The binder covers a surface of a bacterial DUF6922 domain-containing protein where helices and loops present aromatic and aliphatic side chains among charged ones. Every structure and every statement about binding here comes from computation, with no experiment behind it.

Target sequence: MDTTNKHDIEKIKPLFWEYDWESVQKKMTSYFVIARVLEFGTPEQFATLVAVIGETPVQDFLATRSADRLLSRRSLNYWRLYYEITTTTSESGL

Starting design, an 80-residue minibinder: SLRLFANLAFRMAIIPPEEEDLVEEGLSMLKGEYREKAERYLAEFREAFRTMSREEKLEAWRNSPDEVTRLAAEFKLDAQ

Structure prediction before any mutation:
């Protein structure tokens, strides 16, 4: 059972064809890795990423200004809604 | 493909100078031949952004990968 994690991570490898795959595996929470999966990945590839690094690094990325630069506007809006990460105003936000 | 690659270089080009360490992190993860290609695309996008109006820069930030690919082709139309 413990060997299935290797197979799961191989599902996202095609997204990183121009990357050094060992570098990607050592830096799975890199903003570039997360962004590539969110912008170009299938739902299965997204699920694989989350299975490996958890949801917290993804949510943290989406809350940064770096996500504004690394994702298209459409993808950024989609994923912030998915995780309910809103640019809320203070308590009186509308 | 050109789509993924142009998008990567485009996104690196809009990262502000105070975050250059982020750009270097991304470049360091690429295979060597693709790092060189990414650096050339990055330079082209940076040059284009240097001459763009405020409105054009704001639109570039919003661009989808498909539009980024079109811009990459447009920027290189006269490179020959």
């Amino acid at each position: 059972m413990d060997t299935t994690n290797k197979h799961d991570i191989e599902k996202i490898k095609p997204l990183f064809w121009e990357y050094d795959w060992e570098s990607v595996q050592k830096k799975m929470t890199s903003y570039f890795v997360i962004a590539r999966v969110l912008e170009f990945g299938t739902p299965e590839q997204f699920a694989t990423l989350v299975a490996v690094i958890g949801e917290t690094p993804v949510q943290d990325f989406l809350a940064t200004r770096s996500a504004d630069r690394l994702l298209s506007r459409r993808s950024l809006n989609y994923w912030r809604l998915y995780y309910e990460i809103t640019t809320t105003t203070s308590e009186s936000g509308l | 493909s050109l789509r993924l690659f142009a998008n990567l270089a485009f996104r690196m080009a809009i990262i502000p100078p105070e975050e250059e360490d982020l750009v270097e992190e991304g470049l360091s993860m690429l295979k060597g031949e693709y790092r060189e290609k990414a650096e050339r695309y990055l330079a082209e996008f940076r040059e284009a952004f240097r001459t763009m109006s405020r409105e054009e820069k704001l639109e570039a930030w919003r661009n989808s990968p498909d539009e980024v690919t079109r811009l990459a082709a447009e920027f290189k139309l006269d490179a020959q």

All substitutions are in the binder. Each variant is built on the running best and compared with it, beginning with the starting design.

## Variant 1

Q: Binder loop residue I15 grazes target F32, R69 and L70, and E25 in helix 2 grazes target K27 and S30. How do I15V and E25L fare together?

A: The variant comes out far behind in the prediction. L25 packs against target K27 and S30, but V15 has no lasting contact, and binder I14 loses target R69. A smaller loop residue or the lost charge near the lysine could be responsible.

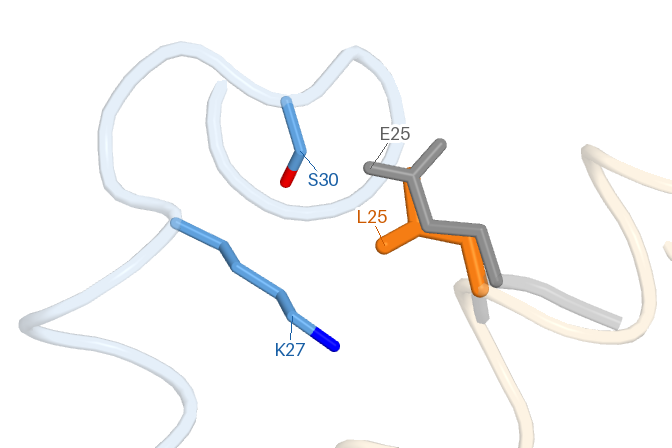
E25L beside target K27 and S30, with the old side chain gray, the new one orange and target residues blue. Only one of the repeated predictions is pictured each time, with dashes for its possible hydrogen bonds; the text counts only contacts that most of the models share.

## Variant 2

Q: L4 in binder helix 1 rests on target R36 and F40, while E39 in helix 3 has no steady target contact. What follows from L4Q with E39K?

A: The modelled interface improves, and this becomes the running best. Q4 keeps target F40 and adds a hydrogen bond to W17 and a backbone hydrogen bond to R36. K39 stays off the interface. The new bonds may help, but neither substitution is tested alone.

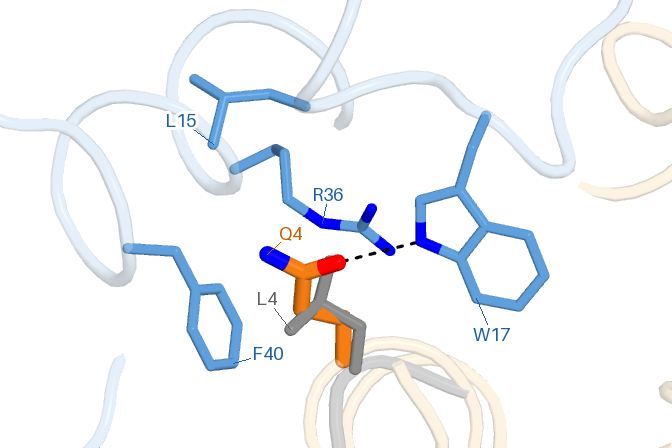
L4Q among target L15, W17, R36 and F40.

## Variant 3

Q: Binder Q4 bonds to target W17 and R36, Y34 in helix 3 lies against target W17 and E18, and loop residue P65 touches target E39 and F40. What do Q4E, Y34F and P65I do?

A: This variant comes out behind in the prediction. E4 and F34 keep their predecessors' contacts, whereas I65 leaves the target, and binder R3 and R62 lose contacts too. Removing the proline may loosen its loop, though the other substitutions could contribute.

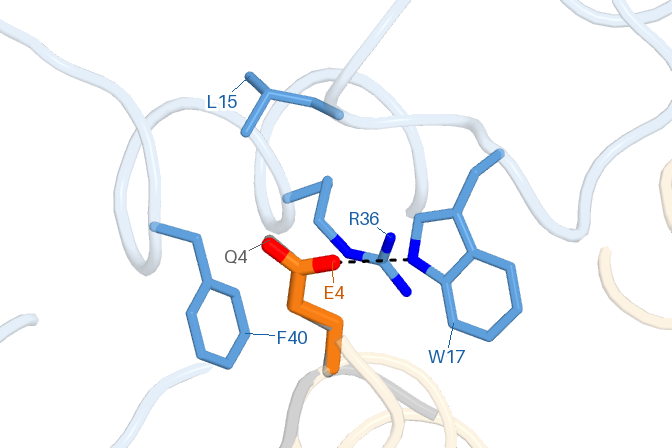
Q4E with target L15, W17, R36 and F40.

## Variant 4

Q: R62 in binder helix 4 packs against target R73, bringing like charges close. What is the effect of R62Q?

A: The prediction is about level, so the running best stays. Q62 still touches target R73 without the repulsion, suggesting that the charge pairing costs little.

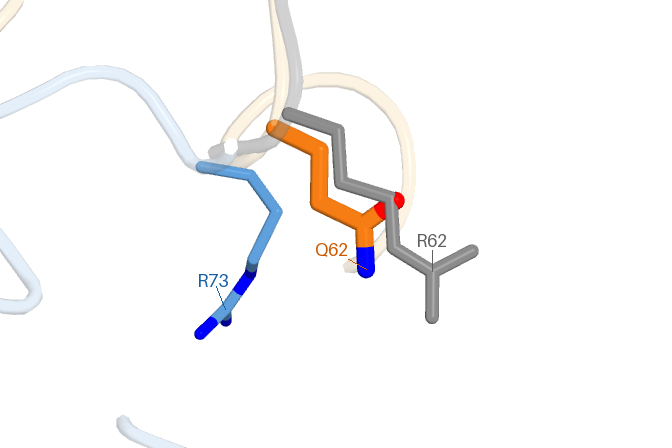
R62Q next to target R73.

## Variant 5

Q: M12 in binder helix 1 rests on target F32, loop residue E19 forms a salt bridge with target R69, and E25 now hydrogen-bonds to target S30. How do M12F, E19V and E25Y perform?

A: The modelled interface deteriorates sharply. The binder cannot be placed with confidence, so new contacts are unknown. Removing both carboxylates while adding bulky rings may disrupt several parts of the fit.

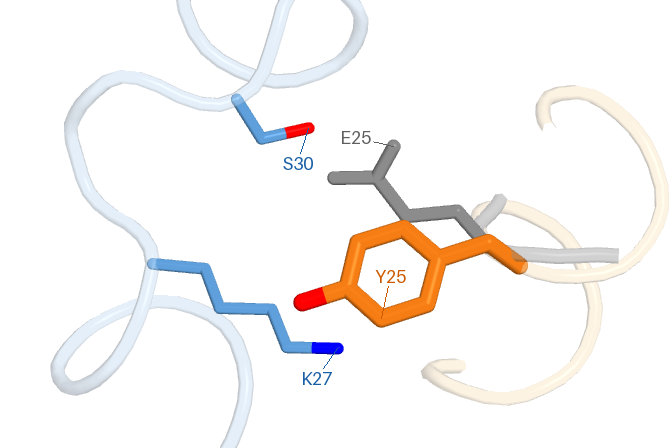
E25Y near target K27 and S30, with the variant laid onto the earlier design's pose.

## Variant 6

Q: What happens with M12F alone, at the binder methionine that meets target F32?

A: It comes out far behind in the prediction. F12 still touches target F32, but binder R3 loses target F40 and Q4 loses its backbone bond to target R36. A rigid ring probably fits less well than flexible methionine, shifting helix 1.

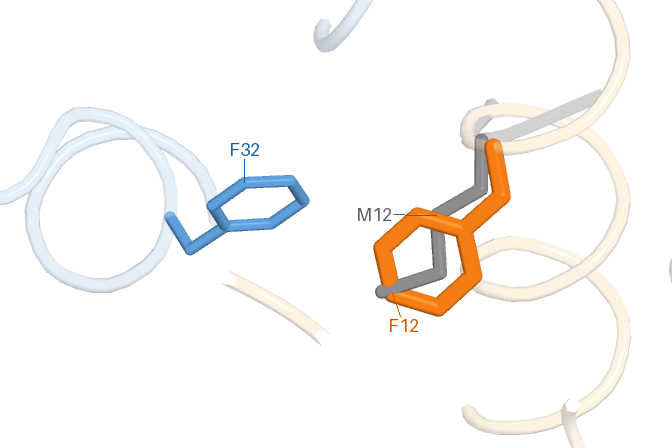
M12F against target F32.

## Variant 7

Q: Binder loop residue L30 sits against target E18 and Y19, and P65 against target E39 and F40. Where do L30Y and P65A leave the design?

A: They leave it far behind in the prediction. Y30 keeps the same partners, while A65 has no steady contact. Both replacements of this proline lose its packing, but each comes with other substitutions, so the bulkier tyrosine may matter as well.

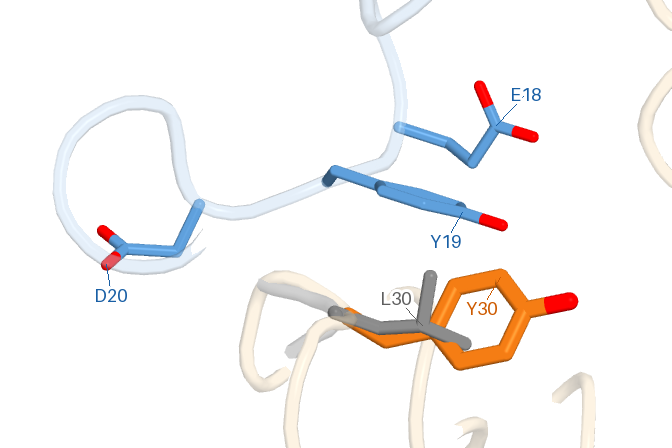
L30Y beside target E18, Y19 and D20.

## Variant 8

Q: L22 in binder helix 2 packs against target F32. How does L22Y compare?

A: The modelled interface deteriorates greatly. Y22 touches target Y31 as well as F32, but binder M29 exchanges target V24 for V33, and binder R3 and P65 lose contacts. The larger side chain seems to shift the binder.

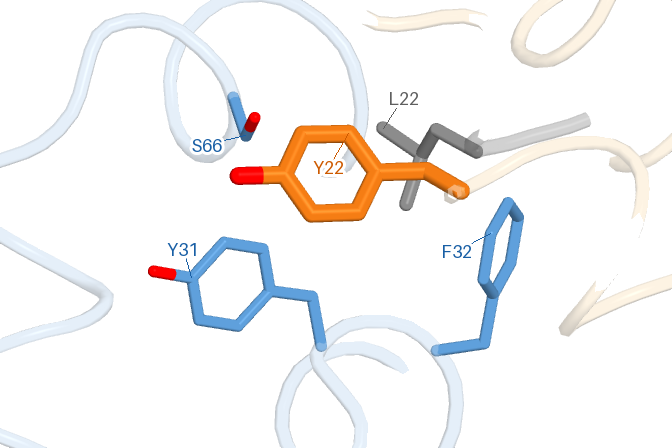
L22Y with target Y31, F32 and S66.

## Variant 9

Q: In binder helix 1, R3 touches target F40 and L8 nestles against target Y19 and F32. What comes of R3Q with L8Q?

A: The pair comes out far behind in the prediction. Q3 loses steady contact. Q8 keeps target F32 and hydrogen-bonds to Y19 and R36, but binder Q4 loses its hydrogen bonds and N7 leaves target F40. A polar amide may be a poor replacement for leucine between aromatic rings, although R3Q could share the cost.

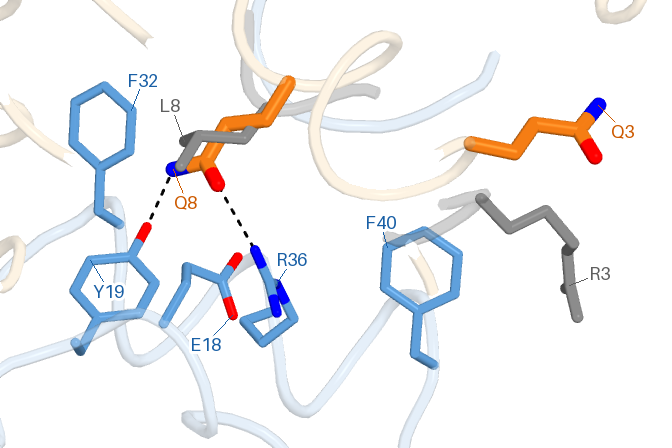
L8Q and R3Q near target E18, Y19, F32, R36 and F40.

## Variant 10

Q: What does L8V alone do to the binder leucine lying against target Y19 and F32?

A: The modelled interface plainly deteriorates. V8 only brushes target E18, Y19 and R36, and no longer meets F32. Valine is nonpolar but apparently too short, so reach seems to matter alongside chemistry.

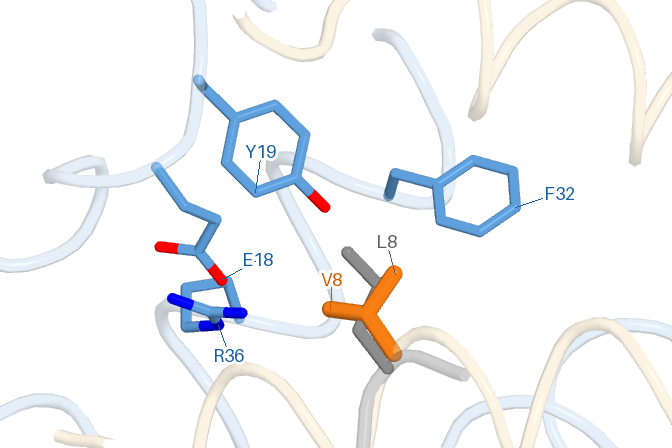
L8V among target E18, Y19, F32 and R36.

## Variant 11

Q: In the binder's loops, P16 rests on target R69 and L30 on target E18 and Y19. How do P16D and L30M turn out?

A: In the prediction, they come out behind. D16 forms salt bridges with target R65 and R69, but binder E19 loses its own bridge to R69. M30 keeps its partners, while neighboring M29 loses target V24. The new acid may largely displace an existing interaction, though the substitutions cannot be judged separately.

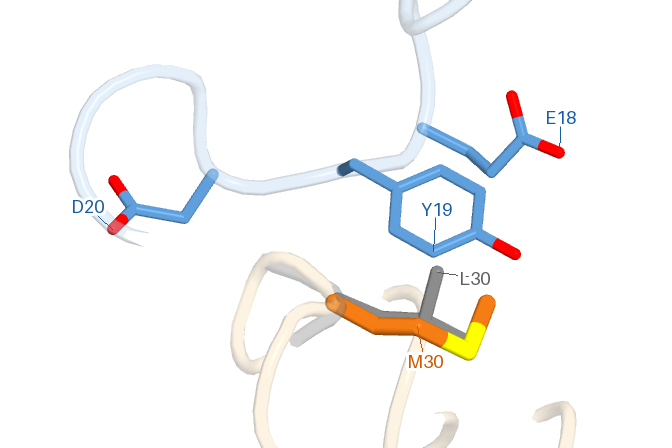
L30M next to target E18, Y19 and D20.

## Variant 12

Q: Binder L8 and M12 both meet target F32, L8 also meets target Y19, and E25 bonds to target S30. What results from L8Q, M12A and E25I?

A: The modelled interface deteriorates severely, and no reliable binding arrangement emerges. Stripping nonpolar bulk from around target F32 is a plausible cause, with the loss of the binder's glutamate another possible factor.

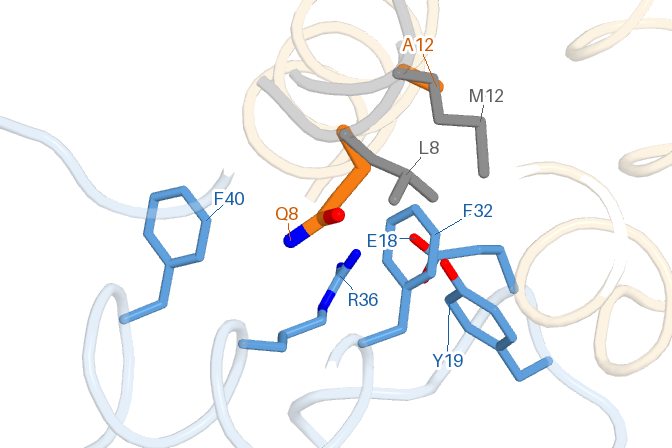
L8Q and M12A with target E18, Y19, F32, R36 and F40.

## Variant 13

Q: S1, at the binder's N-terminus, just grazes target W17. What does S1A bring?

A: It comes out ahead in the prediction and becomes the running best. A1 packs against target W17, where a methyl group may suit the indole ring. Binder R11 and D78 also gain hydrogen bonds to the backbone of target R69 and R73, respectively, so the benefit need not be local.

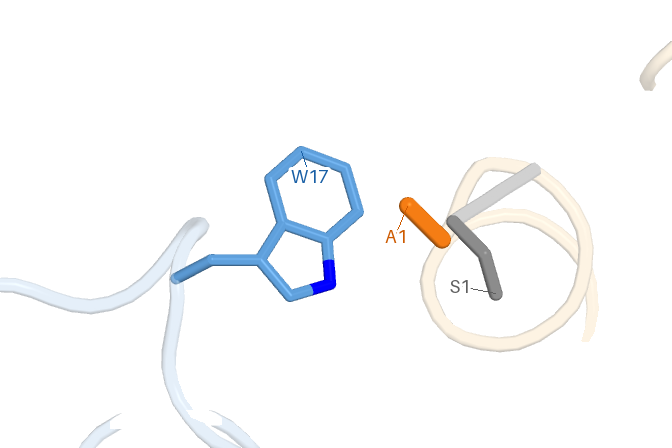
S1A beside target W17.

## Variant 14

Q: R11 in binder helix 1 bonds to the backbone of target R69 and touches L70. Binder loop residue K31 bonds to the backbone of target W17 and E18 and packs against E18 and Y19. How do R11S and K31R fare?

A: The modelled interface deteriorates. Both new residues keep these contacts, and R31 adds a bond to the backbone of target Y19. Binder D78 loses its bond to target R73, but the contacts do not clearly explain the decline.

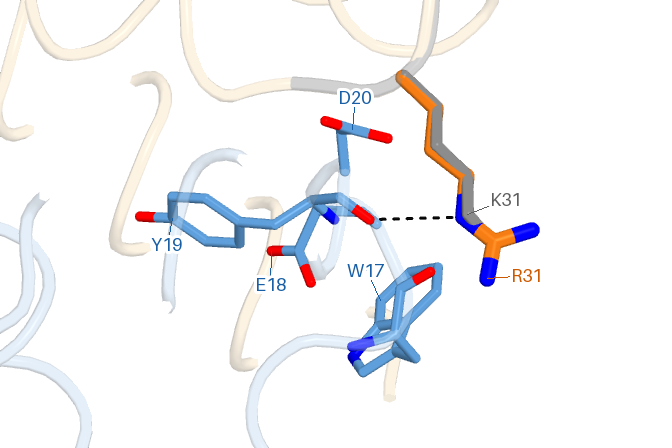
K31R along target W17, E18, Y19 and D20.

## Variant 15

Q: Binder F5 in helix 1 touches target W17, L22 meets target Y31 and F32, and D78 in helix 5 bonds to the backbone of target R73. What do F5Y, L22W and D78E produce?

A: The result comes out far behind in the prediction. Y5 adds target E18, W22 trades target Y31 for S66 and L70, and E78 loses steady contact. Binder E19 also loses its salt bridge. As with L22Y, a large ring may disturb the fit, though it is not isolated here.

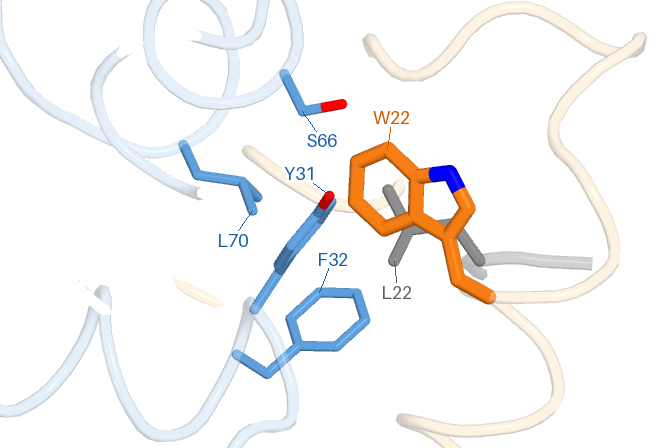
L22W among target Y31, F32, S66 and L70.

## Variant 16

Q: Binder Q4 hydrogen-bonds to target W17, has a backbone bond to R36 and touches F40. What is the effect of Q4M?

A: The modelled interface holds roughly steady, and the running best keeps Q4. M4 gives up the bond to target W17 but packs against L15, R36 and F40, retaining the backbone bond. Nonpolar packing apparently offsets the lost polar contact.

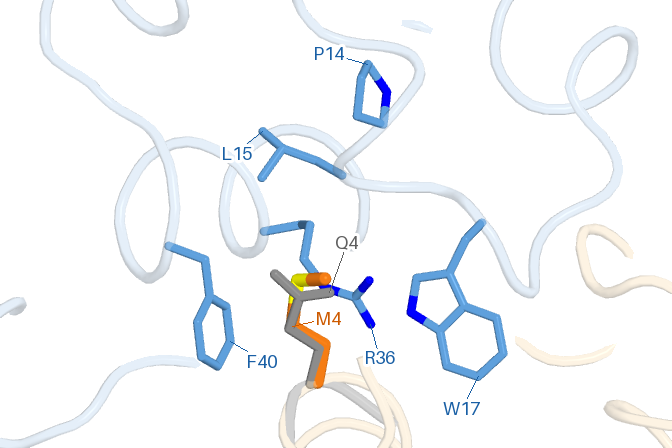
Q4M with target P14, L15, W17, R36 and F40.

## Variant 17

Q: Binder Q4 engages target W17, R36 and F40, and its neighbor F5 lies against W17. What if Q4M is paired with F5I?

A: This combination comes out far behind in the prediction. I5 touches target E18 instead of W17, M4 lacks the backbone bond to target R36, and binder N7 and L8 lose packing. Since Q4M alone is neutral, F5I is the likely cause, perhaps because isoleucine cannot replace the ring against the tryptophan.

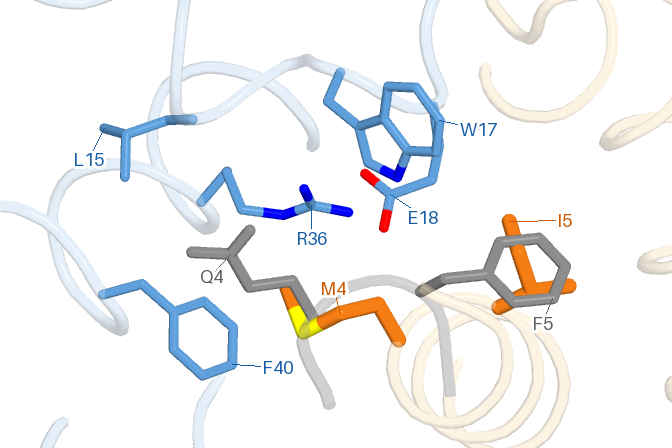
Q4M and F5I near target L15, W17, E18, R36 and F40.

## Variant 18

Q: Binder A1 touches target W17, Q4 engages target W17, R36 and F40, and K76 in helix 5 has no steady target contact. How do A1S, Q4M and K76F perform?

A: The modelled interface improves, making this the running best. S1 forms a backbone hydrogen bond with target W17, M4 packs against target L15, R36 and F40, and binder F5 regains target E18. F76 stays off the interface. Earlier, alanine beat serine at position 1 and Q4M was neutral, so the gain may depend on the combination or on an indirect effect of K76F.

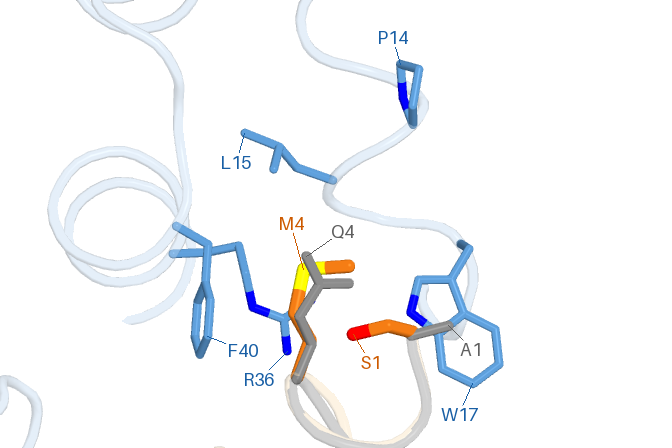
Q4M and A1S with target P14, L15, W17, R36 and F40.

## Variant 19

Q: Binder M12 still rests on target F32. What does M12Y do?

A: It comes out behind in the prediction. Y12 touches target F32, but binder L8 loses that partner and F5 loses target E18. As with M12F, a ring seems to unsettle the packing along helix 1.

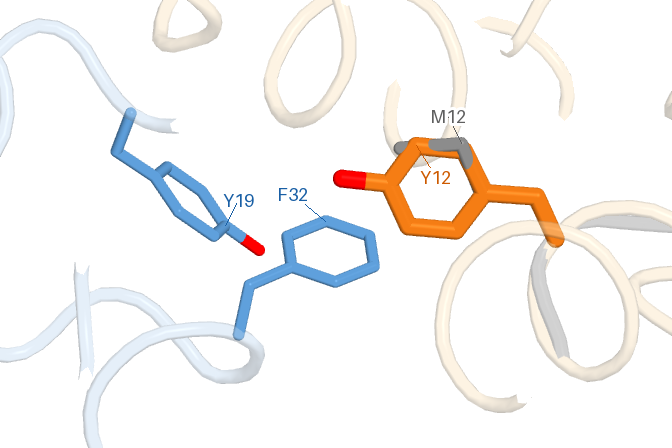
M12Y beside target Y19 and F32.

## What this target wants

The overall best is variant 18, which comes out far ahead of the starting design in the prediction and has a confidently modelled interface. Its net substitutions are L4M, E39K and K76F.

Final sequence: SLRMFANLAFRMAIIPPEEEDLVEEGLSMLKGEYREKAKRYLAEFREAFRTMSREEKLEAWRNSPDEVTRLAAEFFLDAQ

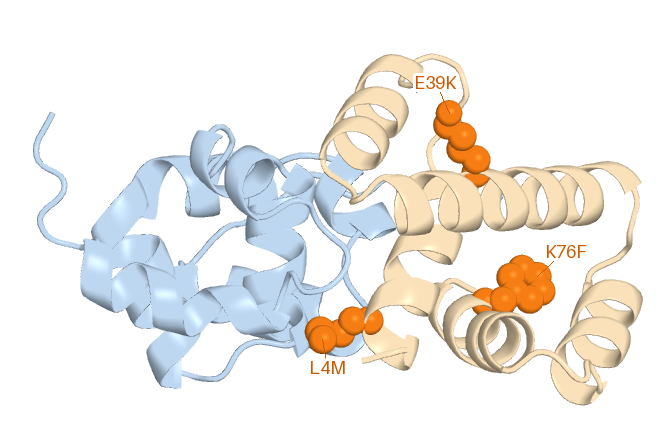
The final complex, with the target pale blue, the binder pale orange and side chains that differ from the start as orange spheres.

The predictions favor nonpolar, non-aromatic side chains around target F32: leucine at binder positions 8 and 22, and methionine at 12. Near target W17 they favor phenylalanine at binder position 5, while position 4, facing target R36 and F40, accepts glutamine or methionine.

The best model also keeps binder M29, L30, K31 and Y34 along the target's W17–D20 loop, binder R11 and E19 bonded to target R69, and binder D78 bonded to the backbone of target R73. None of these is substituted alone, so their individual needs are less certain.

The predictions argue against rings at binder positions 12 and 22, a shorter side chain at 8 and, more tentatively, a polar one at 8 or the replacement of P65. They favor preserving the existing fit, since a new contact often arrives at the expense of others.